Student: How does an antibody grip a surface where basic side chains crowd along a strand, with acidic groups and greasy patches close by? That is the problem posed by this site on a ubiquitin-like domain-containing protein from Paramecium.

The target sequence is: MQNSDLLVPVSIQLVDGPRIKKVLDKKFESNTELSAIEQQLRQLLNLEPQNGIQFTIGGQRNPHHIKLSQISSQMKQTKEILISIKVQY

The starting antibody Fv is: VH: EVQLVESGAEVKKPGSSVKVSCKASGGLPDNALISWVRQAPGQGLEWMGGIQSFNGKTNYAQKFQGRVTITADRSTSTVYMELSGLRSEDTAVYYCARLPELSPDWYIELWGRGTLVTVSS VL: QSVLTQPPSASGTPGQRVTISCSGSSSNIGRSHVYWYQQLPGTAPKLLIYRNKRRPSGVPDRFSGSKSGTSASLAISGLRSEDEADYYCATRDRSVDVLVFGGGTKLTVL

Backbone model:
Amino acid sequence: MQNSDLLVPVSIQLVDGPRIKKVLDKKFESNTELSAIEQQLRQLLNLEPQNGIQFTIGGQRNPHHIKLSQISSQMKQTKEILISIKVQY
Amino acid sequence: EVQLVESGAEVKKPGSSVKVSCKASGGLPDNALISWVRQAPGQGLEWMGGIQSFNGKTNYAQKFQGRVTITADRSTSTVYMELSGLRSEDTAVYYCARLPELSPDWYIELWGRGTLVTVSS
Amino acid sequence: QSVLTQPPSASGTPGQRVTISCSGSSSNIGRSHVYWYQQLPGTAPKLLIYRNKRRPSGVPDRFSGSKSGTSASLAISGLRSEDEADYYCATRDRSVDVLVFGGGTKLTVL
């Protein structure tokens, strides 16, 4: 019971102009920062070091230090967090 | 081994339409992005448009907007390109092409062999 | 007439190094990765270079790419007769989100 309350299901999509790609569906600990998720995304997408990632959740840009628990507390429902990313070149 | 197999060569009259098919032998996964590129005899490559498999959304080059329609049938793993109002300058080899699934790049990783469409009266 | 400008032809002798230029704009090459395709006579194009300079598996390291500002270059060292082909640069135009091609360069090996 306590462990399931610590895990947050996250769905990540890449928004690239007119295109959308499903990148990752994974559960993360609620104290996970977006910066840690960024590192996994860089490997998965094989990004170049100069590429940036912009996170958008619920239509709002989010800084990389924010935790999933902070995002969950701001939402009406805390079930699944839908994250949109854009790659900056 | 994945292949893109286009339908056979066609001869069309001016003013008519053509519909070329492209079957993906390995299937159309959700992130599949299929584009169409044409090449007139002795000429260069020209991107026409593309489609996302899972949502059916299309993006067209302005030159072809209003004349081209790209659709997908996921049950048969087939993408179609229909070009209307054919003119003699539409005589070309038409390629279907696949972009990478898990990359922000727009390069074409896999090309079909192409199909010749000839427009003559 | 093509969005990206390439010389219409290039030539070299076996063993030489040749370069093929590709000139674009701030809306395309200036903001996007450049790709190169090789088209042998009578065949479909194949990917030669992606992300400006990366080679897919099976492409020999004598093919190299670079990008500076709004221009890109393909270099072929140790030129061989089988390199005789048409070469196309391509990129995304980010102002209209379409793929654009150069007009192609016919490489002749003398």

Tutor: It has to accommodate both kinds of charge while covering nonpolar surface. Every structure and binding change we discuss is a computed prediction, not a measurement. Antibody residues carry HC or LC for heavy or light chain, numbered sequentially along each, and unprefixed residues are the target's. We compare each design with the working design, meaning the best so far.

Student: What does HC p.Pro104Ile + LC p.Arg92Lys do to the starting antibody?

Tutor: It is expected to make little difference, so neither swap stays. HC Ile104, in the third heavy-chain loop, rests against target Leu47 and Val87 as proline does, and adds packing and a backbone hydrogen bond with Tyr89. LC Lys92 preserves the positive charge and the salt bridge to Asp16. Both swaps largely conserve the existing chemistry.

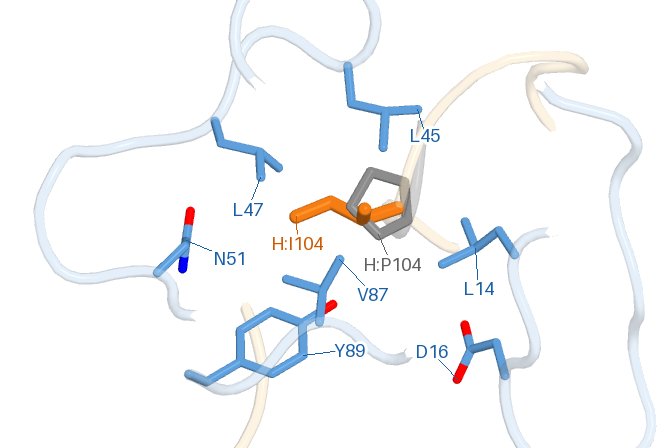
HC p.Pro104Ile is shown with the old side chain gray, the new one orange, and target residues including Leu47, Val87 and Tyr89 blue. These views use one predicted model apiece and draw its polar contacts as dashes; the discussion ignores those that don't recur across predictions.

Student: How about HC p.Leu102Phe + HC p.Ser103Val + LC p.Arg92Tyr?

Tutor: That combination is expected to hurt. HC Phe102, like leucine, only grazes Leu44 and Leu45, and HC Val103 keeps the backbone hydrogen bond to Lys21. Neutral LC Tyr92 gives up the Asp16 salt bridge. That is a plausible cost, although LC Arg94 picks up the same partner.

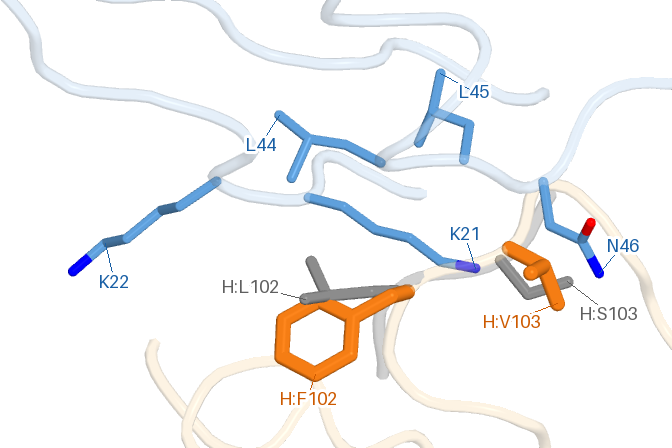
HC p.Leu102Phe + HC p.Ser103Val appears beside target Lys21, Lys22, Leu44 and Leu45.

Student: And HC p.Pro104Ser + LC p.Arg54Val?

Tutor: These swaps are expected to hurt. HC Pro104 normally covers Leu47 and Val87, while LC Arg54 pairs with Glu48. Serine offers less nonpolar surface and valine has no charge, so both contacts may suffer, but the new arrangement is too uncertain to tell.

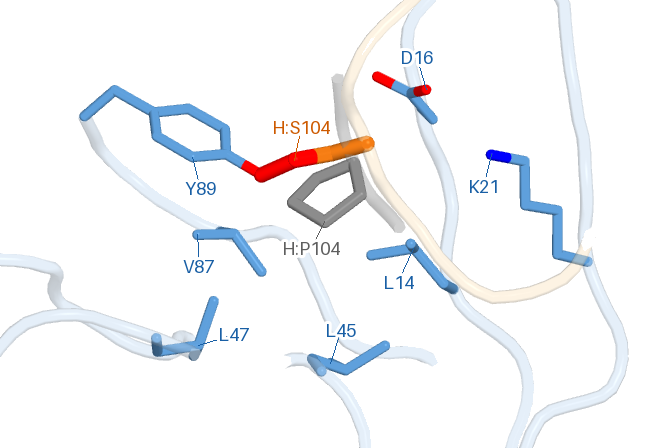
HC p.Pro104Ser is drawn with target Leu45, Leu47, Val87 and Tyr89.

Student: What happens with HC p.Phe54Tyr + LC p.Arg92His?

Tutor: It is expected to hurt badly. HC Phe54 lies against Ile20 and Lys22, and tyrosine adds a hydroxyl there. Histidine, shorter and mostly neutral, is probably a poor substitute for LC Arg92 opposite Asp16. With no reliable placement for this design, that remains conjecture.

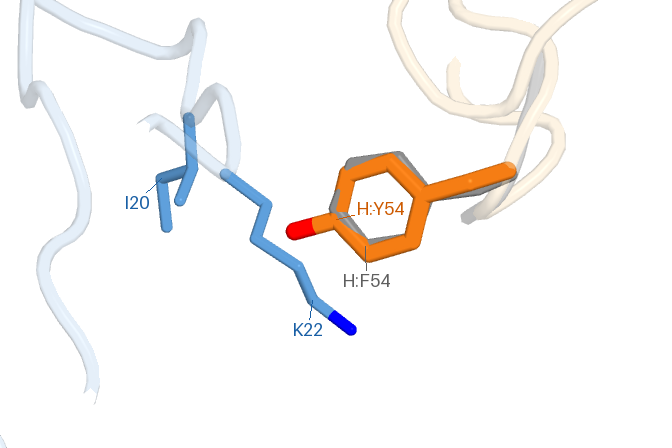
HC p.Phe54Tyr is shown near target Ile20 and Lys22.

Student: What about HC p.Leu33Glu + HC p.Phe54Leu?

Tutor: This pair is expected to help, and both swaps enter the working design. HC Leu33, in the first heavy-chain loop, merely leans on Arg19 and Lys21, whereas glutamate forms salt bridges with both. HC Leu54 keeps the Ile20 contact but lets go of Lys22. The third loop also gains backbone hydrogen bonds to Arg19 and Lys21, though HC Trp106 loses its bond to Asp16. Matching the basic strand with an acid is the likeliest benefit, but neither swap is tested alone.

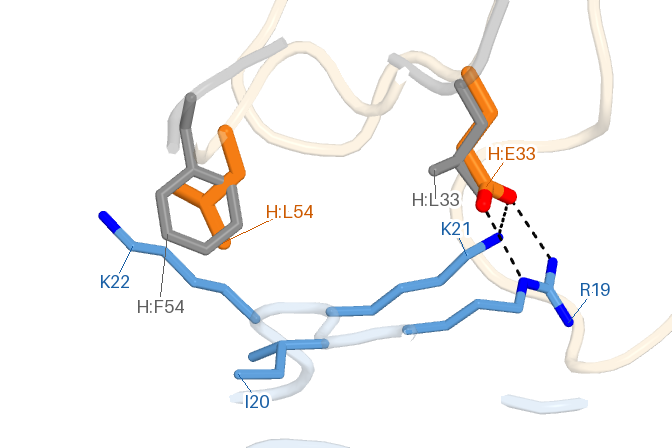
HC p.Leu33Glu + HC p.Phe54Leu appears along target Arg19, Ile20, Lys21 and Lys22.

Student: From there, what does HC p.Pro100Ala + LC p.Arg54Phe do?

Tutor: It is expected to hurt. HC Ala100 retains the hydrogen bond to Lys21, which uses the antibody's backbone. LC Phe54 still touches Glu48 but cannot reproduce arginine's salt bridge, suggesting that charge matters more than bulk there.

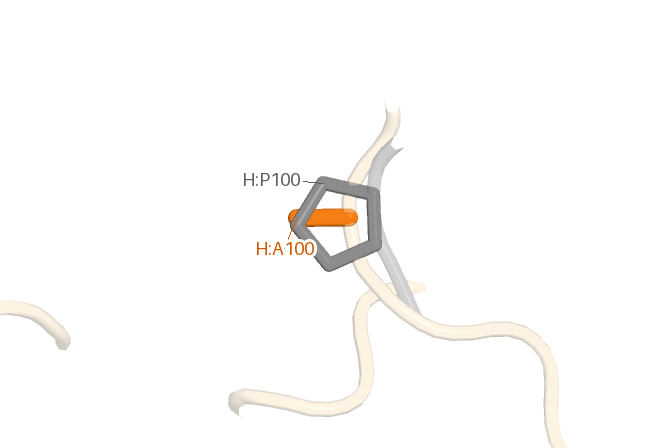
HC p.Pro100Ala is shown with no target residue near enough to draw.

Student: And HC p.Gln52Met + HC p.Leu102Asp?

Tutor: Together they are expected to hurt. HC Gln52 hydrogen-bonds to the backbone of Pro18 and Ile20, and methionine trades those bonds for packing against Lys21. HC Asp102 puts a charge where leucine loosely borders the helical Leu44 and Leu45. Either the lost bonds or an acid in greasy surroundings could be responsible.

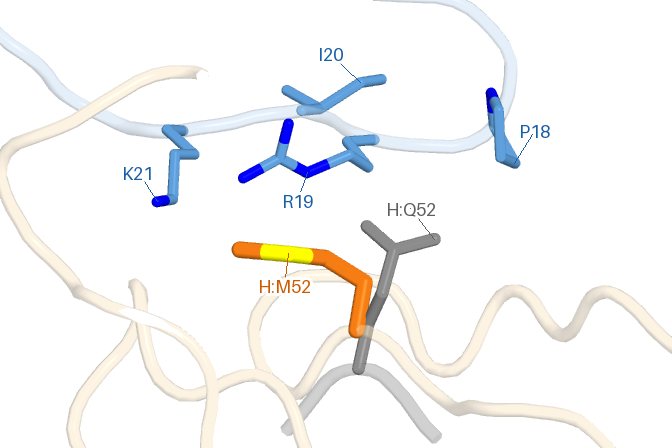
HC p.Gln52Met is drawn beside target Pro18, Arg19, Ile20 and Lys21.

Student: How does HC p.Gln52Glu + HC p.Pro104Ala fare?

Tutor: It is expected to hurt severely. No dependable structure emerges, so we can only reason from the old contacts. Glutamate lacks the amide with which HC Gln52 donates hydrogen bonds to the target backbone, and alanine offers Leu47 and Val87 less surface than HC Pro104 does.

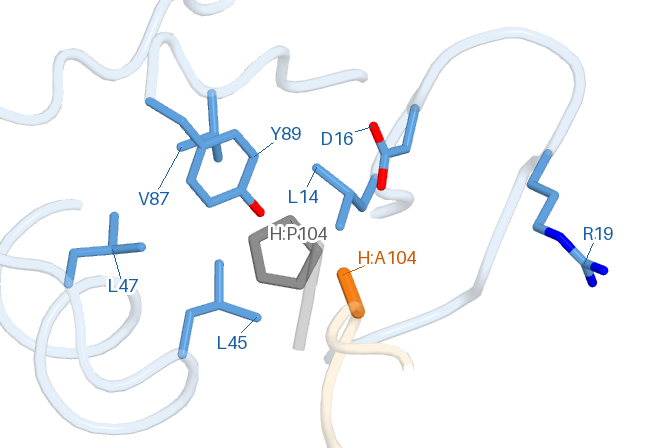
HC p.Pro104Ala appears with target Arg19, Leu47, Val87 and Tyr89.

Student: What comes of HC p.Leu54Tyr + HC p.Ser103Met?

Tutor: These are expected to hurt. HC Tyr54 loses leucine's contact with Ile20 and only brushes Lys22. HC Met103 loses the backbone hydrogen bond to Lys21, and neighbouring HC Pro104 loses its own to Arg19. Perhaps the larger side chains shift the loops away from the strand.

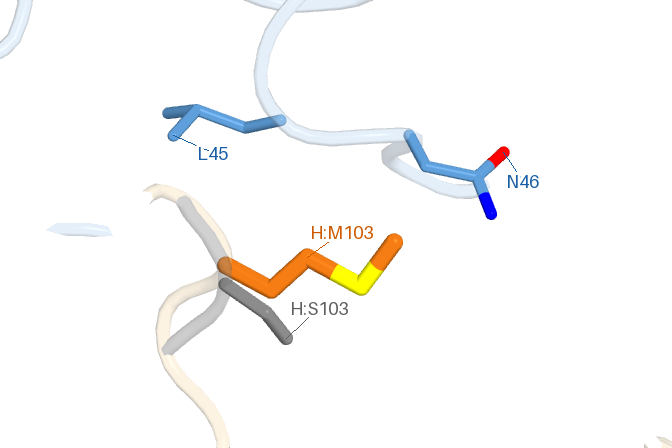
HC p.Ser103Met is shown near target Leu45 and Asn46.

Student: What about HC p.Asn31Leu + LC p.Arg54Gly?

Tutor: That design is expected to hurt binding a great deal. HC Asn31 hydrogen-bonds to the backbone of Lys22, and LC Arg54 bridges to Glu48. Neither replacement has the polar group for its job, which may explain the result, though the antibody's new position is unresolved.

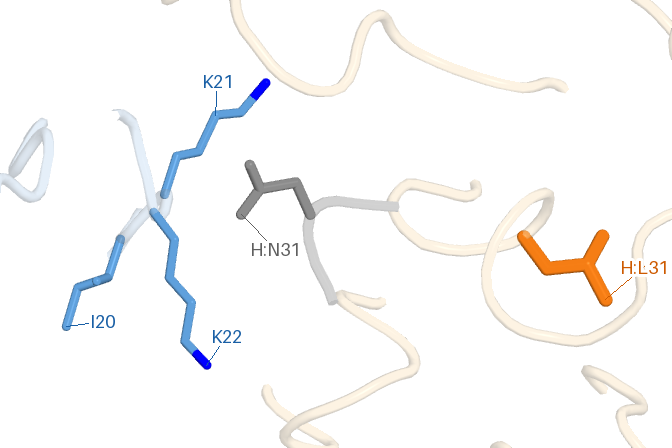
HC p.Asn31Leu is overlaid on the earlier design's pose, beside target Ile20, Lys21 and Lys22.

Student: And HC p.Asn31Gly + HC p.Asp105Glu?

Tutor: The pair is expected to hurt. HC Glu105 keeps aspartate's backbone hydrogen bond to Arg19. HC Gly31, however, loses the bond to Lys22 and scarcely reaches Lys21, while HC Leu54 slips off Ile20. Losing the asparagine seems the more likely cause.

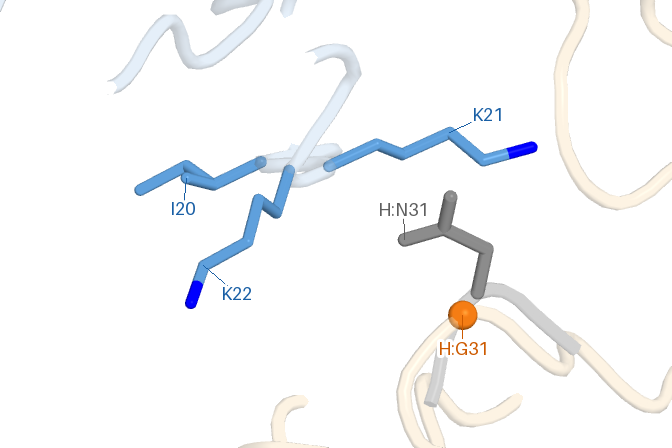
HC p.Asn31Gly is drawn with target Ile20, Lys21 and Lys22.

Student: What does HC p.Gln52Met + LC p.His33Asn give?

Tutor: It is expected to help, and becomes the working design. HC Met52 again exchanges hydrogen bonds for packing against Lys21. LC Asn33 touches Tyr89 as histidine does, and HC Pro104 gains contact with Leu14 and Tyr89. Methionine thus fares differently with different partners, which casts suspicion on the earlier HC Asp102 without proving which swap helps here.

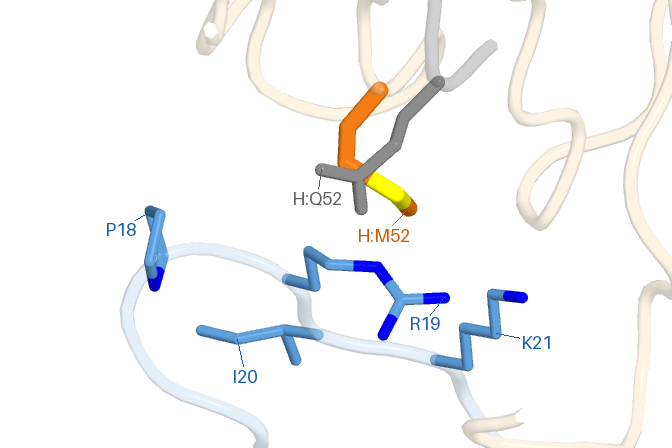
HC p.Gln52Met appears next to target Pro18, Arg19, Ile20 and Lys21.

Student: How about HC p.Pro29Thr + HC p.Leu102Asp?

Tutor: This is expected to hurt. HC position 29 has no lasting target contact either way. HC Leu102 lightly borders a patch including Leu14, Val23, Leu44 and Leu45, but aspartate skims only the last two, and HC Asp105 loses its hold on Tyr89. A carboxylate probably gains little there to repay any loss of surrounding water.

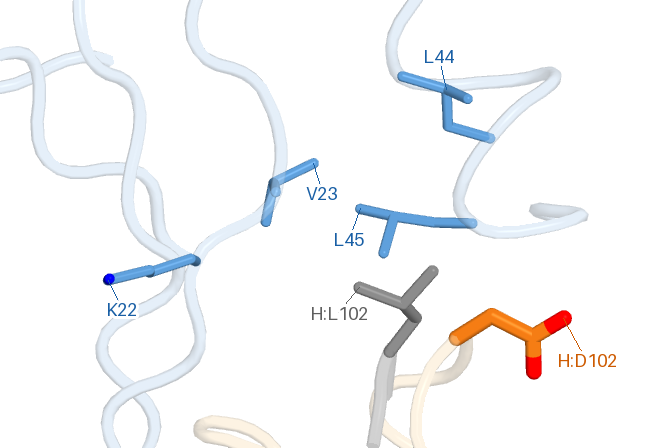
HC p.Leu102Asp is shown with target Lys22, Val23, Leu44 and Leu45.

Student: And HC p.Leu102Asp + LC p.Arg51Val?

Tutor: Those swaps are expected to hurt greatly. HC Asp102 now just grazes Leu44. LC Arg51 hydrogen-bonds to Tyr89 and to the backbone of Leu45 and Asn46, whereas short, nonpolar valine makes no sustained contact. Since the previous design shares the aspartate, the steeper drop suggests that this arginine matters.

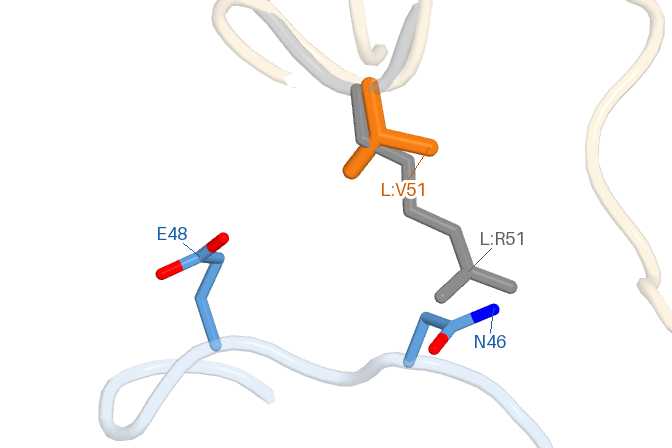
LC p.Arg51Val is drawn near target Asn46 and Glu48, with the old binder overlaid on the new pose.

Student: What happens with HC p.Pro29Thr + HC p.Thr58Ala + HC p.Leu99Gly?

Tutor: The trio is expected to help, and all three join the working design. Direct contacts don't explain it: HC Leu99 only skims Arg19, and none of the new residues steadily touches the target. Elsewhere, HC Asp30, HC Met52 and HC Leu54 gain packing against Lys22, Ile20 and Lys21 respectively, while some third-loop contacts disappear. The loops may be settling differently.

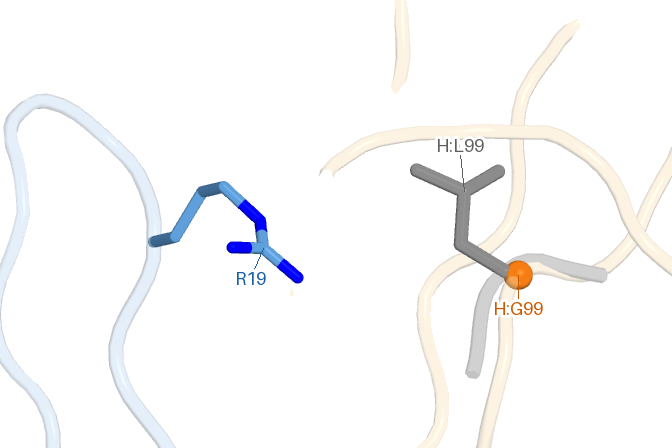
HC p.Leu99Gly appears beside target Arg19.

Student: What about HC p.Leu54Ile + LC p.Asp97Thr?

Tutor: It is expected to hurt. HC Ile54 keeps Ile20 and Lys22 but loses Lys21, and both HC Met52 and HC Asn55 come off Ile20. LC Thr97 hardly reaches Pro18, where aspartate rests. Isoleucine branches closer to the backbone than leucine and may disturb the local fit, though either swap could contribute.

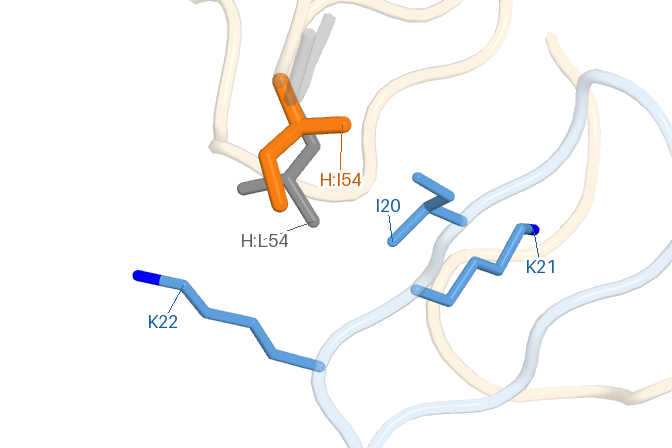
HC p.Leu54Ile is shown against target Ile20, Lys21 and Lys22.

Student: Which design is best overall?

Tutor: The one carrying HC p.Pro29Thr + HC p.Leu33Glu + HC p.Gln52Met + HC p.Phe54Leu + HC p.Thr58Ala + HC p.Leu99Gly + LC p.His33Asn. Its predicted binding is far better than the starting antibody's, and its interface is modelled with confidence.

Its sequence is: VH: EVQLVESGAEVKKPGSSVKVSCKASGGLTDNAEISWVRQAPGQGLEWMGGIMSLNGKANYAQKFQGRVTITADRSTSTVYMELSGLRSEDTAVYYCARGPELSPDWYIELWGRGTLVTVSS VL: QSVLTQPPSASGTPGQRVTISCSGSSSNIGRSNVYWYQQLPGTAPKLLIYRNKRRPSGVPDRFSGSKSGTSASLAISGLRSEDEADYYCATRDRSVDVLVFGGGTKLTVL

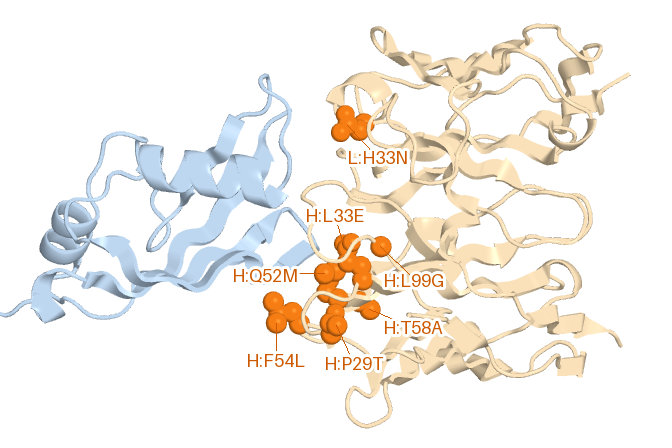
The whole final complex shows the target in pale blue and the binder in pale orange, with side chains that differ from the start as orange spheres.

Student: So what does this target want from a binder?

Tutor: The predictions favor acids facing the basic strand: HC Glu33 for Arg19 and Lys21, and HC Asp30 for Lys22. Beside them, the amide of HC Asn31 bonds to the target backbone, while flexible, nonpolar HC Met52 and HC Leu54 cover Ile20 and its neighbours. HC Leu102 and HC Pro104 meet the greasy surface of Val23, Leu44, Leu45, Leu47 and Val87, and their loop's backbone holds Arg19 and Lys21. On the light chain they favor arginines: LC Arg54 for Glu48, LC Arg51 for the backbone of Leu45 and Asn46, and LC Arg92 for Asp16, where lysine also seems tolerated.

They disfavor designs that remove those positive charges, put an acid at HC 102, place tyrosine at HC 54, shrink HC Pro104 or discard the amide at HC 31. Because the swaps always come in groups, each of these single-position preferences remains an inference.